User: The target is AerA, from Streptomycetaceae: MDNEVRHSVTRIWEDVLRLDDLAAGDNFFELGGHSLSASQVISRIRDSLQVEVSLAAFFEYPTIAELAHFVARQRALAHADGPRREKGEG
The starting nanobody, numbered sequentially rather than by an antibody scheme, is: EVQLVESGGGLVQPGGSLTLSCAASGFTFDDDDRAWYRQAPGKKRELVAGIFIFGIIYYMDSVKGRFTISRDNAKNSVYLQMNSLRAEDTAVYYCAAFDLGPPIERYWGQGTLVTVSS

The predicted pose of the binder on its target:
């Protein structure tokens, strides 16, 4: 799951920034990113991964690795049904 | 002819303060991003602080609580108030602007040196 999210985020960044060969540690703004390109990434993550990322959160996690981890965590939280399923011995 | 002109750099003792200024000319305010980067010898340029659309303000972790970015649209200027300066803040500081209207354009200043040394 994390590999699939990281792959998706990497592809989205490459498409939006019109770059290739991006490293997981590259910072979006150091690659030439700006508010509009960040908004495009957020929109594509919503559409393909069903996770909302605020612009403020995007800047808290400005590398591919950090953003992918955040997105994967948000997806895991969205799948949780509640404490009773989590508390089950099953 | 767009120009970004930085000023306010200099030599300062640890714990001291400086205010960097970045005046833009040939550039009218619309939707834009403004940012300060810095580059120390032997290191890659890093984003220090930025003002982005919707009033989003960013600071790198090592400067949070010590630096404040602000803008004055009437003077077409951006400022970086740097307090509690440390030796590791020594770098050339660069102002950057992204004009986000069509077309999108990126501008850089020439840089201003900040040296923090006893």
């Amino acid at each position: 799951m994390d590999n699939e999210v990281r792959h998706s985020v990497t592809r989205i960044w490459e498409d939006v920034l019109r770059l290739d060969d991006l490293a997981a540690g590259d910072n979006f703004f150091e690659l030439g990113g700006h508010s509009l390109s960040a908004s495009q990434v957020i929109s594509r993550i919503r559409d393909s991964l069903q996770v909302e990322v605020s612009l403020a959160a995007f800047f808290e996690y400005p590398t591919i690795a950090e953003l992918a981890h955040f997105v994967a965590r948000q997806r895991a939280l969205a799948h949780a049904d509640g404490p009773r399923r989590e508390k089950g011995e099953g | 002819e767009v120009q970004l002109v930085e000023s306010g750099g200099g030599l300062v003792q640890p714990g001291g303060s400086l205010t960097l200024s970045c005046a833009a000319s040939g550039f009218t305010f619309d939707d834009d991003d403004r940012a300060w980067y810095r580059q120390a010898p032997g290191k890659k340029r890093e984003l220090v602080a930025g003002i982005f659309i919707f009033g989003i303000i960013y600071y790198m972790d090592s400067v949070k609580g010590r630096f404040t970015i602000s803008r004055d649209n009437a003077k077409n200027s951006v400022y970086l108030q740097m307090n509690s300066l440390r030796a590791e803040d020594t770098a050339v500081y660069y102002c950057a602007a992204f004009d986000l209207g069509p077309p999108i354009e990126r501008y850089w200043g020439q840089g201003t040196l900040v040296t923090v040394s006893s």

Model: Every structure and outcome here is a computer prediction, with nothing measured in a lab.

User: The binder's R106, in CDR3, only grazes target G32. Suppose R106S is introduced: what happens to predicted binding?

Model: Probably little change at all, so the baseline keeps R106. S106 makes no lasting contact, and the arginine seems to contribute little in this design.

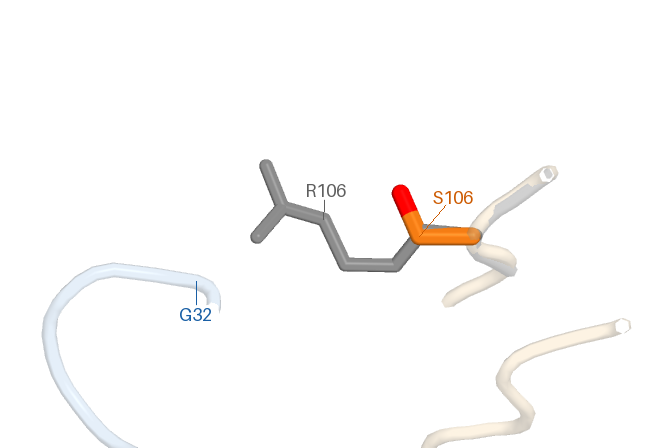
R106S near target G32, with the old side chain gray, the new one orange and the target blue. These views use one predicted model apiece and draw its polar contacts as dashes; only those that persist from model to model count as bonds in the text.

User: The binder's L100, in CDR3, rests against target H34 and L36. What does L100E do to predicted affinity?

Model: It reduces it, so L100 stays. The mutant cannot be placed reliably on the target, probably because a charged carboxylate is costly to bury where leucine makes nonpolar contacts.

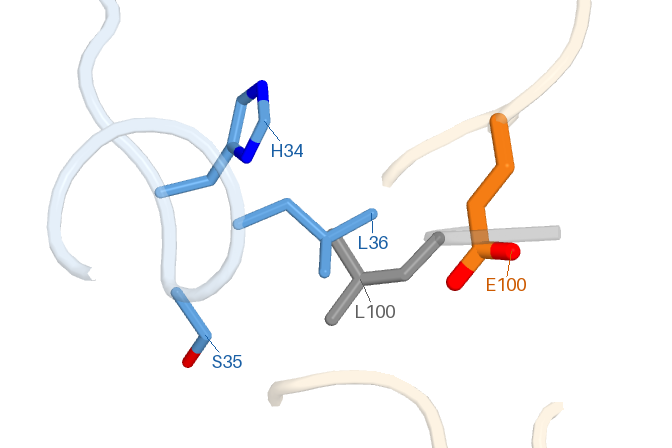
L100E laid onto the baseline's pose, with target H34, S35 and L36.

User: In CDR2, the binder's I53 touches target S35 and L55, and its backbone hydrogen-bonds to S35. Does I53L impair modelled binding?

Model: No, predicted binding improves, and I53L joins the baseline. L53 keeps the bond and the packing with S35 but loses L55. The contacts don't explain the gain, though leucine, branching farther from the backbone, may fit more comfortably.

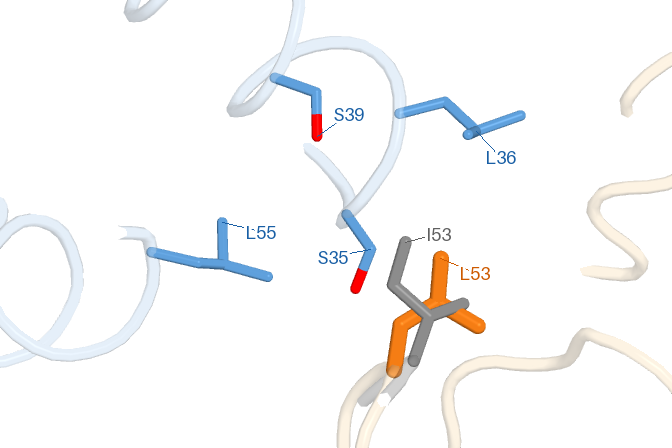
I53L with target S35, L36, S39 and L55.

User: The binder's F54, also in CDR2, leans on target L55. Is it true that F54I leaves predicted binding unaffected?

Model: No, it is expected to drop sharply, so F54 stays. No dependable binding position emerges. The shorter isoleucine, branched next to the backbone, may fail to reach L55 or may crowd its own loop.

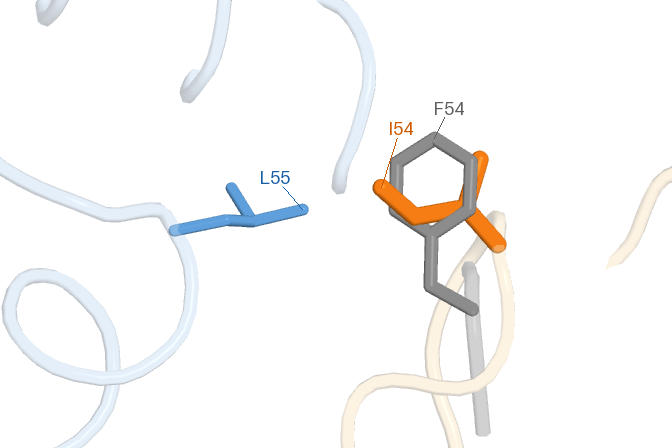
F54I with target L55.

User: The binder's L53 lies against target S35 and bonds to it through the backbone. Is the L53W mutant predicted to be a worse binder than the baseline?

Model: Yes, far worse, and L53 is kept. The mutant has no convincing placement, which suggests that tryptophan's double ring is too bulky for the space beside S35.

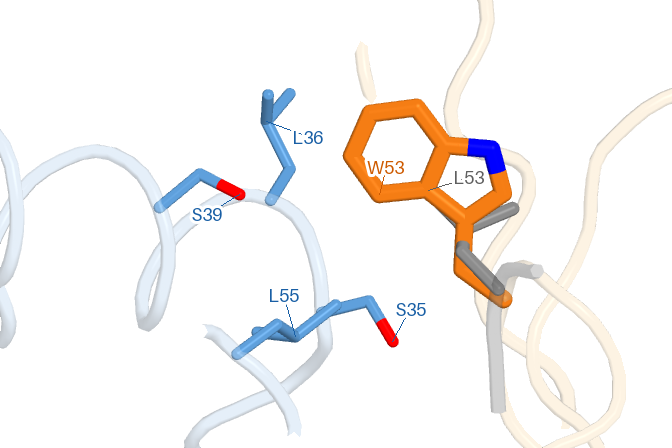
L53W with target S35, L36, S39 and L55.

User: The binder's F52, in CDR2, sits against target F29 and F59. If F52H is introduced, what is expected of binding?

Model: It probably weakens a great deal, so F52 remains. The modelled complex is too uncertain to read contacts from. Histidine keeps a ring, but a smaller, polar one that likely suits two phenylalanines poorly.

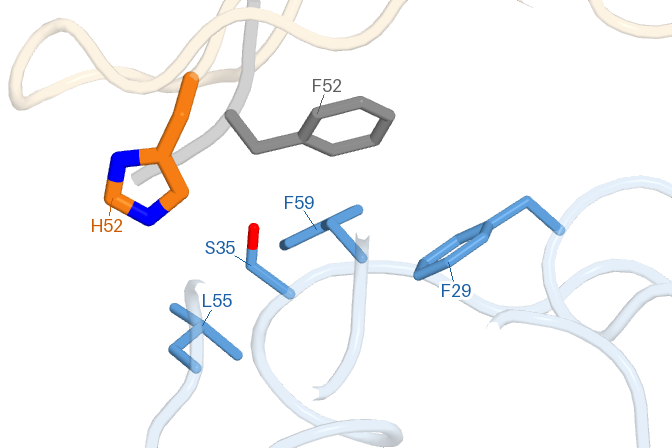
F52H laid onto the baseline's pose, with target F29, S35, L55 and F59.

User: The binder's I56, in CDR2, contacts target L55 and F59. What does I56W do to computed affinity?

Model: It lowers it, and the baseline keeps I56. W56 retains both contacts and adds target A56, so touching more is not enough. The large ring may disturb the fit of the surrounding loop.

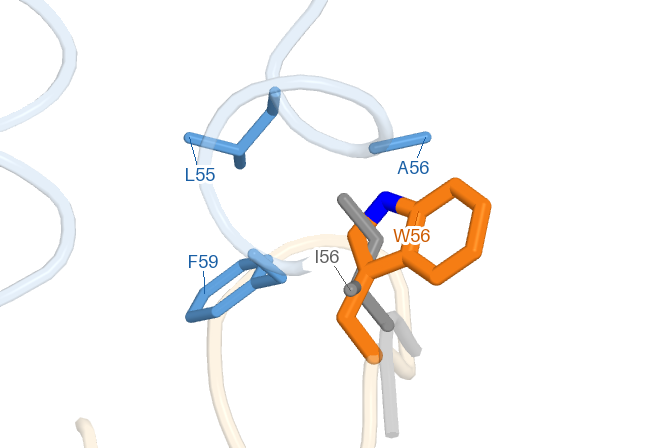
I56W with target L55, A56 and F59.

User: The binder's D31, in CDR1, has no stable contact with the target. Does D31N impair predicted binding?

Model: No, it improves it, and D31N is carried forward with I53L. N31 makes no stable contact either, so the contacts offer no explanation. Removing a negative charge from a run of aspartates might help the loop settle.

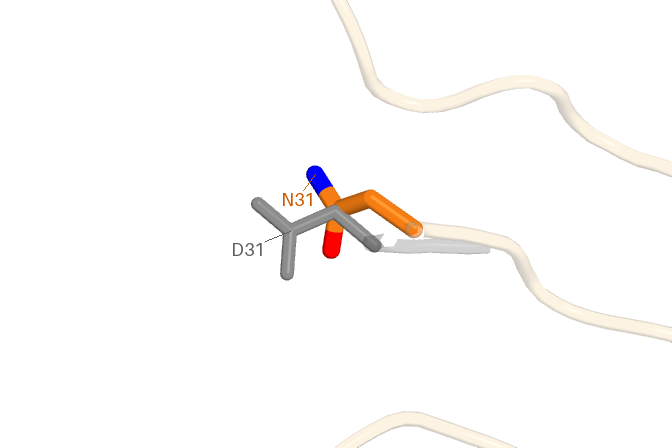
D31N, with no target residue close enough to be drawn.

User: Nearby in CDR1, the binder's D33 touches target S35 and hydrogen-bonds to both its backbone and its side chain. Is predicted binding unaffected by D33N?

Model: No, it falls steeply, so D33 stays. The mutant finds no trustworthy position on the target. Aspartate accepts hydrogen bonds through two oxygens, and asparagine replaces one with a donor group, which plausibly breaks the paired grip on S35.

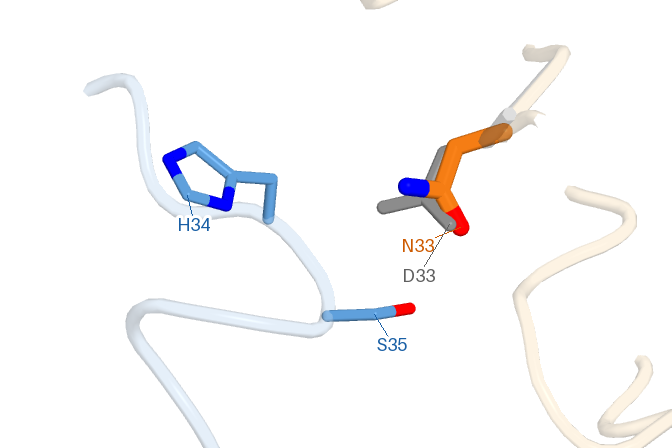
D33N laid onto the baseline's pose, with target H34 and S35.

User: Back at the binder's F52, which meets target F29 and F59, does F52V make a worse binder than the baseline in the model?

Model: Yes, it is predicted to bind worse, and F52 is retained. V52 reaches F59 but not F29. Elsewhere, binder I56 picks up target A56, while binder L53 loses its backbone bond to S35. Valine is nonpolar but probably too small to hold the loop in place.

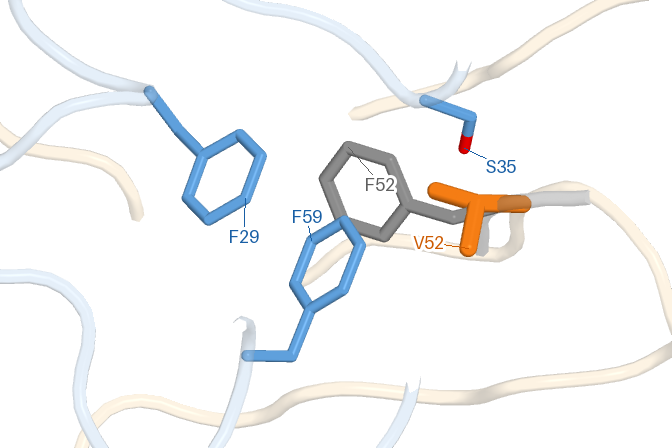
F52V with target F29, S35 and F59.

User: In the current baseline, the binder's Y58, in CDR2, rests on target F59. Suppose it becomes Y58W: how does modelled binding respond?

Model: It probably weakens, so Y58 stays. W58 still lies against F59 and adds a hydrogen bond to its backbone. The contacts don't account for the loss, though accommodating the larger ring may cost more than that bond returns.

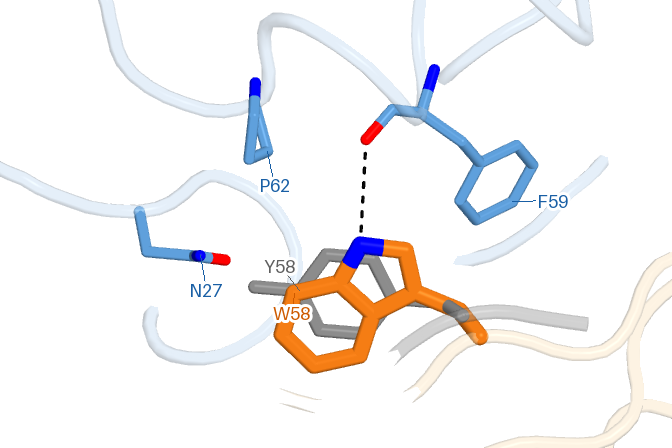
Y58W with target N27, F59 and P62.

User: And what does Y58I, at that same contact with target F59, do to predicted affinity?

Model: It reduces it greatly, leaving the baseline as it is. I58 still touches F59, but the binder's framework residue L47 loses its backbone hydrogen bond to target E30. Tyrosine's flat ring may help align the neighbouring framework in a way isoleucine cannot.

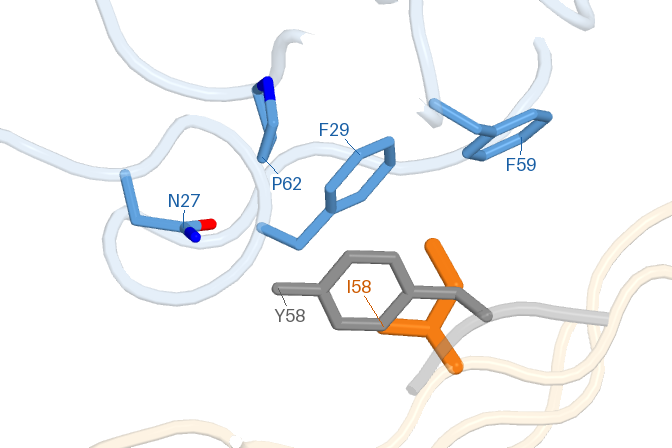
Y58I with target N27, F29, F59 and P62.

User: The binder's F98, in CDR3, presses against target H34. Is F98V expected to impair binding?

Model: No, predicted binding improves greatly, and F98V joins I53L and D31N in the baseline. V98 keeps the H34 contact, while binder R106 now settles against target G32 and hydrogen-bonds to the backbones of G32 and G33. The smaller side chain likely makes room for the arginine to reach this target loop. A residue that seems dispensable in one design can thus become engaged after a swap elsewhere.

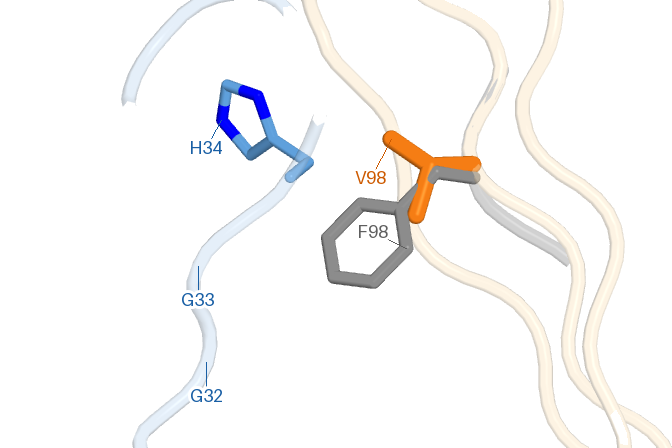
F98V with target G32, G33 and H34.

User: The binder's L53 still has its packing and backbone bond with target S35. Is it true that L53Y leaves computed binding alone?

Model: No, binding is predicted to drop, so L53 stays. Y53 makes the same contacts, which leaves the cause unclear. Taken with L53W, the result suggests that large aromatic rings fit poorly here.

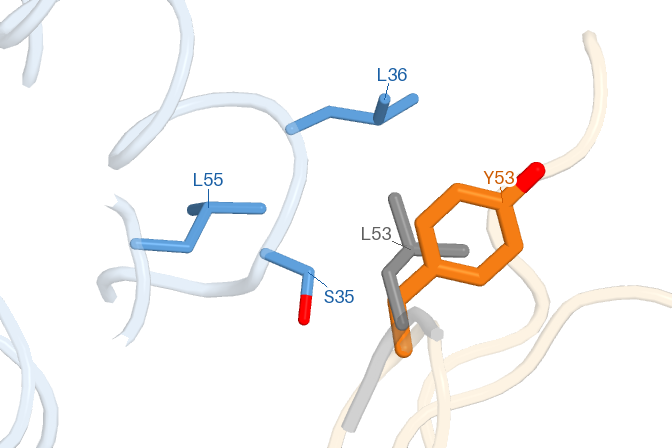
L53Y with target S35, L36 and L55.

User: With the binder's F54 resting on target L55, is the F54M mutant expected to bind worse than the baseline?

Model: No, it is predicted to bind about the same, and the baseline keeps F54. M54 only brushes L55, so close packing there may not be essential. Methionine's long, unbranched chain may be tolerated where isoleucine is not, although the two swaps are made on different baselines.

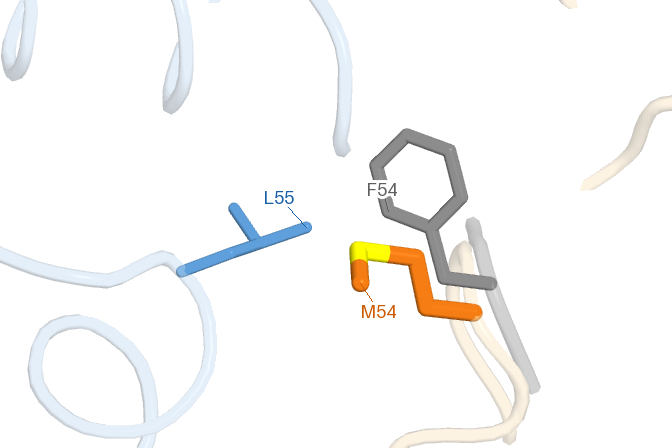
F54M with target L55.

User: In this baseline, the binder's Y58 only skims target N27 and F59. Suppose Y58R is introduced: what is the prediction for binding?

Model: It likely weakens, so Y58 is kept. R58 lies against F59 and hydrogen-bonds to its backbone, but as with tryptophan, the added bond brings no benefit. The contacts leave this unexplained, though a positive charge may be unwelcome beside that nonpolar ring.

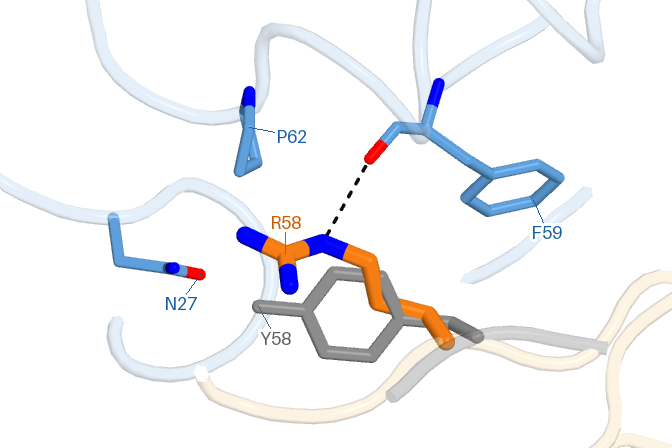
Y58R with target N27, F59 and P62.

User: Which design comes out best overall?

Model: The one carrying D31N, I53L and F98V, which has a confidently modelled interface and is predicted to bind far better than the start: EVQLVESGGGLVQPGGSLTLSCAASGFTFDNDDRAWYRQAPGKKRELVAGIFLFGIIYYMDSVKGRFTISRDNAKNSVYLQMNSLRAEDTAVYYCAAVDLGPPIERYWGQGTLVTVSS

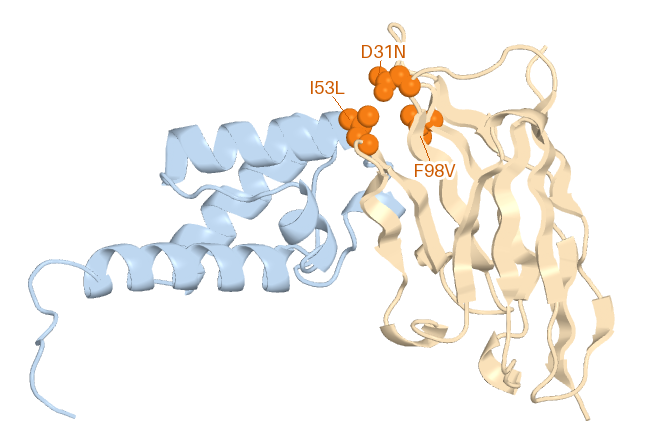
The whole final complex, with the target pale blue, the binder pale orange and the side chains that differ from the start as orange spheres.

User: What does this target want from a binder?

Model: The predictions favor nonpolar cover for target F29, L55 and F59, supplied mainly by CDR2. That means phenylalanine at binder position 52, phenylalanine or methionine at 54, the compact isoleucine at 56 and tyrosine at 58. The binder's framework residues Y37 and L47 add contacts with target F29 and E30, though no swap tests them.

At target S35, they favor an aspartate at binder position 33 for paired hydrogen bonds, along with leucine at 53. Away from the contacts, neutral asparagine is preferred to aspartate at binder position 31.

Around target H34 and L36, they favor the aliphatic side chains of binder V98, L100 and the untested I104, with position 98 apparently small enough to let R106 reach the backbone of target G32 and G33.

The predictions argue against a negative charge at binder position 100, losing the carboxylate at 33, a polar or small residue at 52, isoleucine at 54, and bulky rings at 53 or 56. They also disfavor replacing Y58 with isoleucine, tryptophan or arginine, even when the swap adds a hydrogen bond.